Student: The target is a CENP-V/GFA domain-containing protein from Pseudomonadota.

Target sequence: MSEYEGGCLCGDIRFLVSDEPDRVAVCHCRYCQLRTGAPFGSLAYFASSEVKLLKGSLTDYSFTSESGTGWTTKFCSKCATTLFVELEKRPGLTGVSYATFDPPTFHFPITREVFTRSKAHFVGELEASEHHETIAGYEAAIEEDTRLAGKPREG

Starting minibinder: GLSPEEQERLGRFGARVMEIVYRAETPDQPAPTLAELRALLAEYGVDAKAAAKQLRLMFDYIDLKSDAQAAQYFQINANVDAIYREEKAAREQQ

In silico complex, binder last:
Amino acid sequence: MSEYEGGCLCGDIRFLVSDEPDRVAVCHCRYCQLRTGAPFGSLAYFASSEVKLLKGSLTDYSFTSESGTGWTTKFCSKCATTLFVELEKRPGLTGVSYATFDPPTFHFPITREVFTRSKAHFVGELEASEHHETIAGYEAAIEEDTRLAGKPREG
Amino acid sequence: GLSPEEQERLGRFGARVMEIVYRAETPDQPAPTLAELRALLAEYGVDAKAAAKQLRLMFDYIDLKSDAQAAQYFQINANVDAIYREEKAAREQQ
């Protein structure tokens, strides 16, 4: 039986997942770049029923992406670490921030790299089973601000 | 990992679920109950944990054309997950 524990930077939030993730995804889209402040975001996806909060309480921030999907990020209000992401179009699925699991860090293999059309020029080839320019079935549904639709520098 | 035989049974289970989903015509059309889904799991010889995962993963490959189909699909997912959660809880009390 596999269990994995993790938490936020300051230690106020602790969580447990009770199995292996369905998928681990790296996403290069502008929303993931902005929500993390990093060149890409990374989430390990679990059935929500497998994710248990052991300590603390989370603060929510919600927005709608260009696909029309509502995102809710759940973070520690003290240290700003985002622990979980939930998508309106994927009820029952919870994305756990890949970097928030206790050591050994980055235990799970990355299965998908998505939105490579927005990949920063300095991020080289990632070890992943699948690589997608966007994601299967993707269609933009709302008009986007240029700062959220902008393309990365080519070189 | 799953054997090829187990993967084949899960694929057939998933296809059967999609037959139910594609027949949905209104958003308030009832989804199969927990009892009905337990019977379906037994019919295909698949366990609830593997079935719940199969349904979550196949979302990337299906095309839900209406609110009615989406409602059916996600309610079936929730019900299969509930069966798994009940089985897990019962096992942990032993």

Tutor: All structures and binding effects here are computed rather than measured, so they may be mistaken.

Student: What does Y84→R, in the binder's helix 4, do?

Tutor: It is predicted to be neutral. Y84 only grazes the target's D19 and E50, whereas arginine hydrogen-bonds to target S49 and forms a salt bridge with E50. The binder's K88 also pairs with E50 but loses its hydrogen bond to target S18, so gains and losses may cancel. The starting design remains the running best.

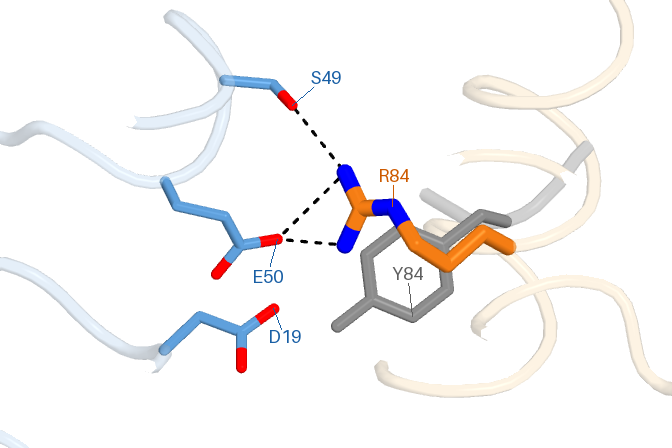
Y84→R near target D19, S49 and E50, with the old side chain gray, the new one orange and target residues blue. Here and below, any dashes link polar atoms that lie close in one sampled model; the description keeps to bonds found in a majority of the models.

Student: And D81→H, in the same helix?

Tutor: This change is predicted to be strongly deleterious and is dropped. D81 hydrogen-bonds to the target's S49. The histidine variant cannot be placed reliably on the target, so I can only infer that a small hydrogen-bond acceptor fits here better than a ring.

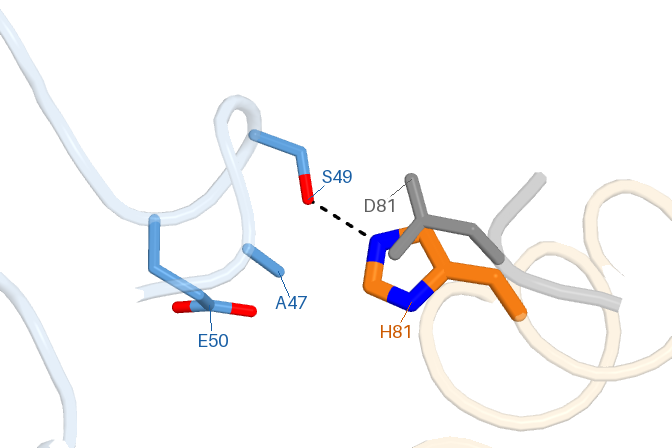
D81→H with target A47, S49 and E50.

Student: What about R85→Q, a turn further along?

Tutor: It is predicted to be strongly beneficial, and becomes the running best. Arginine simply rests against target S49. Glutamine keeps that contact and hydrogen-bonds to both S49 and E50. Elsewhere, binder K88 gains a salt bridge to E50, while binder K53 eases away from target D22. The shorter, uncharged amide probably meets these polar groups at a better distance.

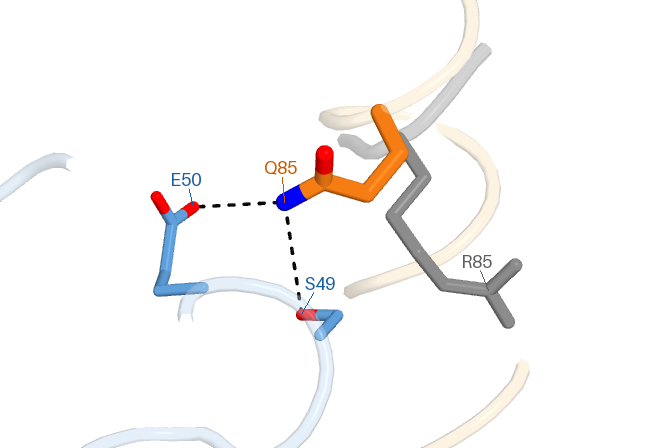
R85→Q beside target S49 and E50.

Student: With Q85 in place, how does K88→L fare?

Tutor: The prediction is deleterious, so K88 stays. This helix 4 lysine hydrogen-bonds to target S18 and pairs with E50. Leucine can do neither and leans on target M1 instead, while binder Q85 loses its bond to E50. The nonpolar contact seems a poor exchange.

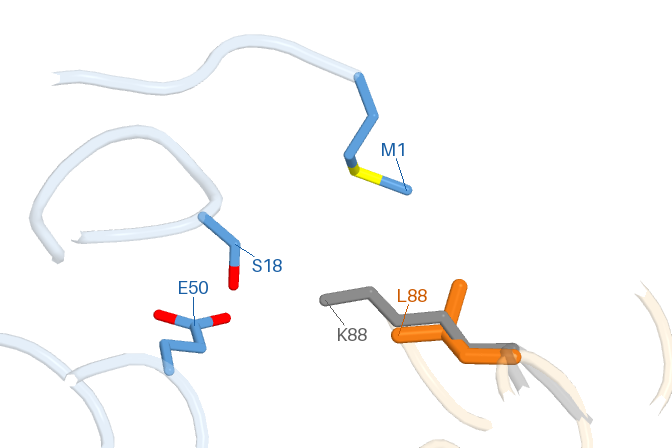
K88→L with target M1, S18 and E50.

Student: What happens when Y84→R is tried on this running best?

Tutor: Now it is predicted to be deleterious, and Y84 is kept. Arginine again replaces tyrosine's faint contacts with bonds to target S49 and E50, but this time binder Q85 loses its hydrogen bond to E50. The two side chains may compete for one partner, which would explain why the same change was neutral before Q85 was there.

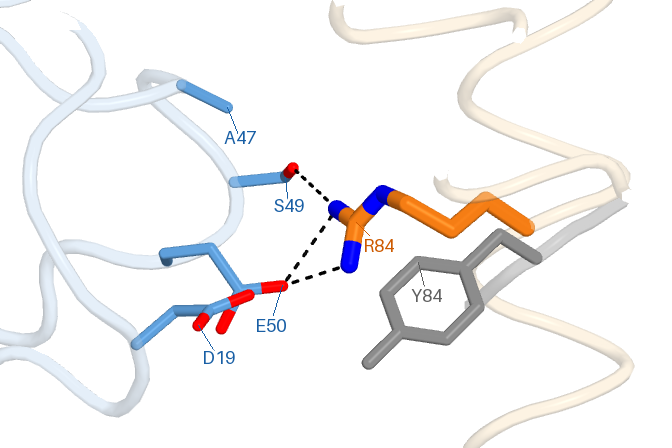
Y84→R among target D19, A47, S49 and E50.

Student: How about F74→M, earlier in helix 4?

Tutor: That is predicted to be strongly deleterious, and is not carried forward. Both side chains lie against target P91, and binder K88 even gains a contact with target M1, so the contacts alone do not explain it. Aromatic rings often stack well on proline, and flexible methionine may be a poor substitute for that flat face.

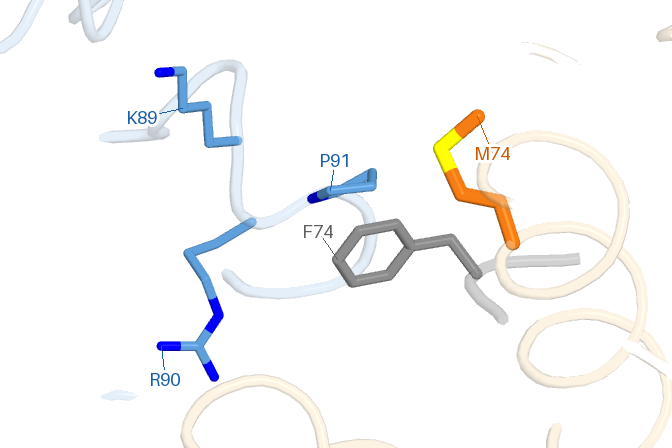
F74→M by target K89, R90 and P91.

Student: What does D60→E do in helix 3?

Tutor: It comes out neutral in the prediction, so D60 remains. Either acid forms salt bridges with the target's R23 and R112, and glutamate also lies along R23. Those long, flexible arginines can presumably accommodate the extra carbon.

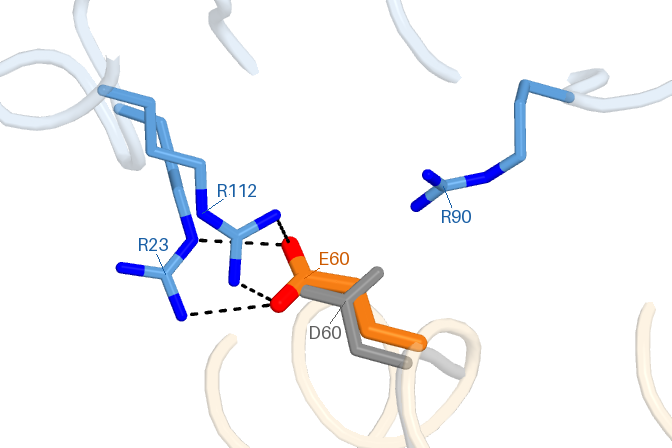
D60→E with target R23, R90 and R112.

Student: And F74→L?

Tutor: Leucine is predicted to be deleterious, leaving the running best as it is. Like phenylalanine, it touches P91 in a target loop. Being hydrophobic is apparently not enough, and the ring's shape may be what counts.

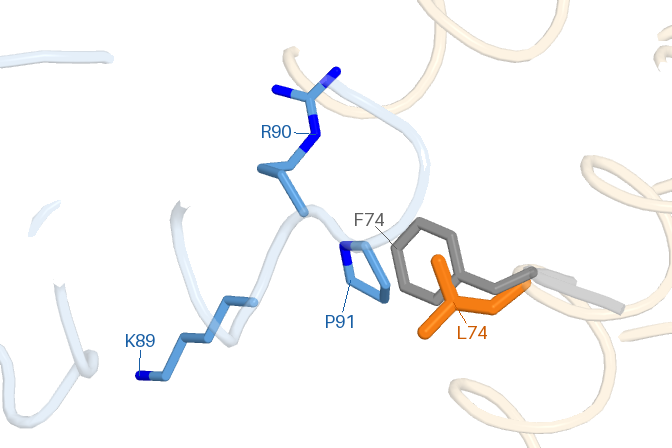
F74→L near target K89, R90 and P91.

Student: What comes of K49→H, in helix 3?

Tutor: This trial is predicted to be beneficial, and H49 joins Q85 in the running best. Lysine forms a salt bridge with D19 in a target loop, while histidine hydrogen-bonds to D19 and sits against it. Binder K88 loses its hydrogen bond to target S18, but a snug, less flexible partner for D19 may outweigh both that and the lost charge pair.

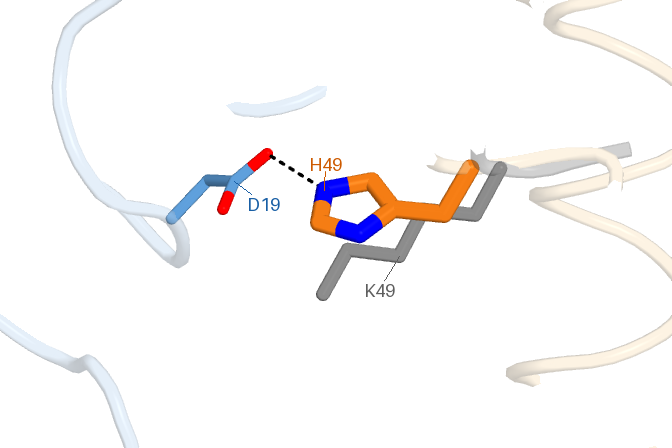
K49→H beside target D19.

Student: What if Q85→R now restores the original residue?

Tutor: The reversal is predicted to be strongly deleterious, so Q85 stays. Arginine still touches target S49, but the hydrogen bonds to S49 and E50 vanish, and binder L57 loses contact with target D22. This supports the idea that the amide's bonding geometry matters more here than a positive charge near E50.

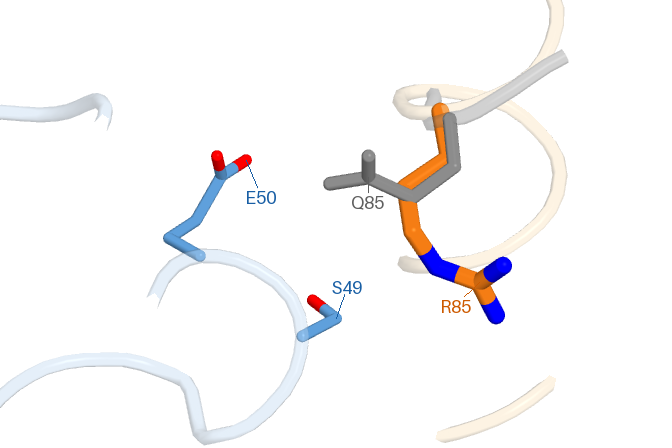
Q85→R with target S49 and E50.

Student: How does K53→H, in helix 3, turn out?

Tutor: It is predicted to be deleterious and is set aside. Lysine only brushes the target's E20, P21 and D22, whereas histidine settles against D22. That added contact does not account for the result. Perhaps giving up a positive charge beside this acidic stretch costs more than the ring supplies.

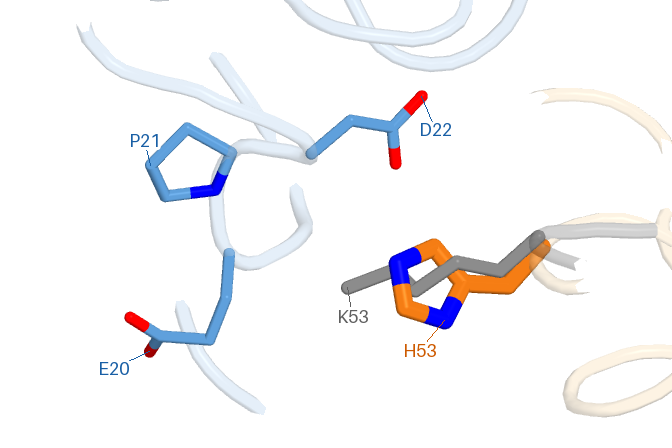
K53→H near target E20, P21 and D22.

Student: And D60→G?

Tutor: Glycine is predicted to be deleterious, so the aspartate is retained. The salt bridges to target R23 and R112 disappear, leaving only a glancing contact with target A136. Since glutamate is tolerated, negative charge looks like the useful feature, although glycine may also loosen helix 3.

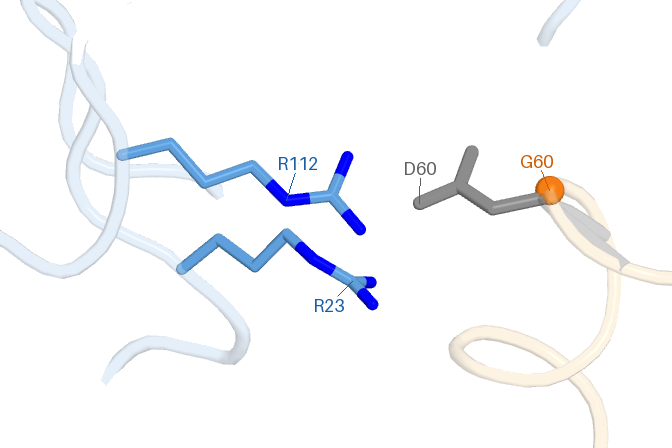
D60→G with target R23 and R112.

Student: What about K53→R?

Tutor: The predicted effect is neutral, and K53 stays. In place of lysine's light contacts, arginine forms salt bridges with target D19 and D22 and a hydrogen bond to the backbone of E20. The cost of immobilizing it and stripping away water may offset those bonds. Taken with the histidine trial, this suggests that keeping the charge matters more than adding contacts.

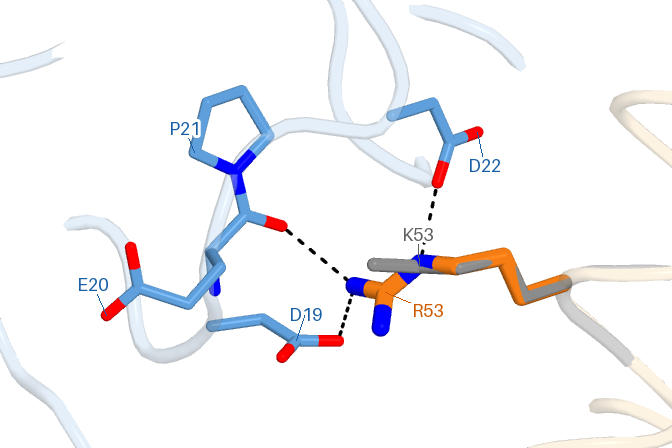
K53→R among target D19, E20, P21 and D22.

Student: What does F74→S do?

Tutor: It is predicted to be strongly deleterious and is discarded. Small, polar serine hardly reaches target P91, where phenylalanine rests. Binder D60 gains a salt bridge to target R90, but that apparently cannot make up for the missing ring.

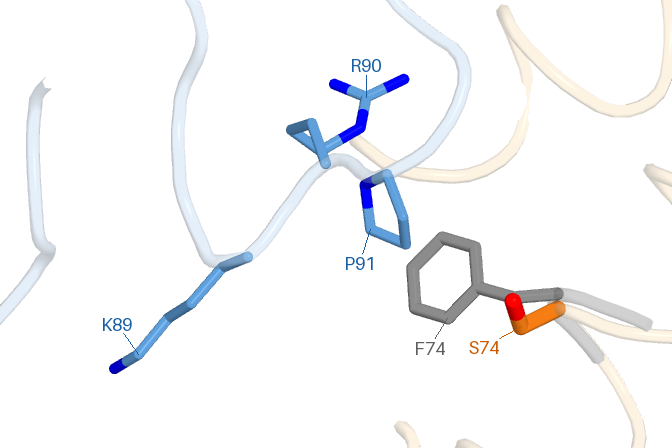
F74→S by target K89, R90 and P91.

Student: And F59→A, in helix 3?

Tutor: Alanine is predicted to be deleterious, so F59 is kept. Both residues contact target R90, though alanine offers much less surface. Binder D60 gains a salt bridge to R90, and binder Y61 gains hydrogen bonds to target R112 and E130, while binder L57 loses contact with target R23. The new polar bonds probably fail to repay the reduced packing.

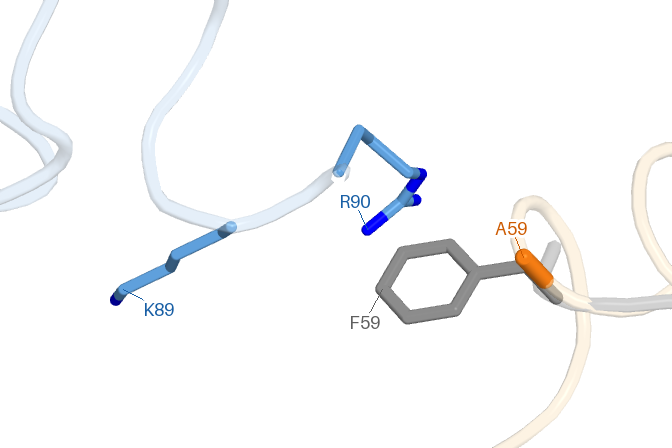
F59→A beside target K89 and R90.

Student: Which design is best overall?

Tutor: The one carrying R85→Q and K49→H. It is predicted to be far better than the starting design, and its interface is modelled with confidence.

Final sequence: GLSPEEQERLGRFGARVMEIVYRAETPDQPAPTLAELRALLAEYGVDAHAAAKQLRLMFDYIDLKSDAQAAQYFQINANVDAIYQEEKAAREQQ

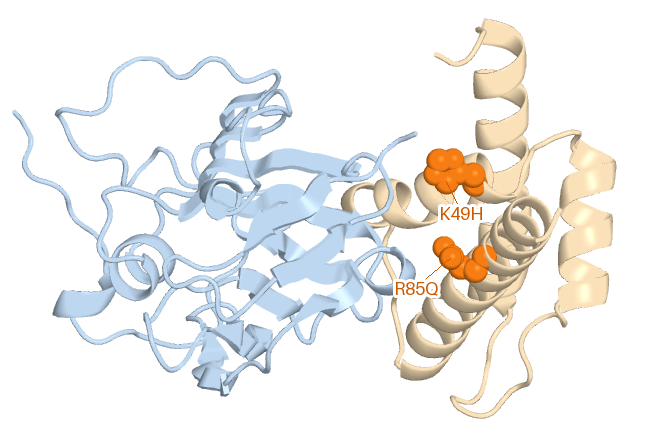
The final complex, with the target pale blue, the binder pale orange and the changed side chains, H49 and Q85, as orange spheres.

Student: So what does this target want from a binder?

Tutor: On binder helix 3, the predictions favor histidine at 49 against target D19, a positive side chain at 53 near the acidic stretch, phenylalanine at 59 against target R90, and an acid at 60 for target R23 and R112. Binder R56 pairs with target D22, and binder L57 touches D22 and R23, but neither position is tested.

On helix 4, they favor phenylalanine's ring at 74 against target P91, aspartate at 81 for target S49, glutamine at 85 for target S49 and E50, and lysine at 88 reaching E50 and the backbone of target S18.

They disfavor trading either phenylalanine for the nonaromatic residues tried, removing the charge at 53, 60, 81 or 88, and placing arginine at 85, or at 84 next to Q85. Extra salt bridges do not in themselves improve predicted binding, especially when they take a partner from a well-placed neighbor.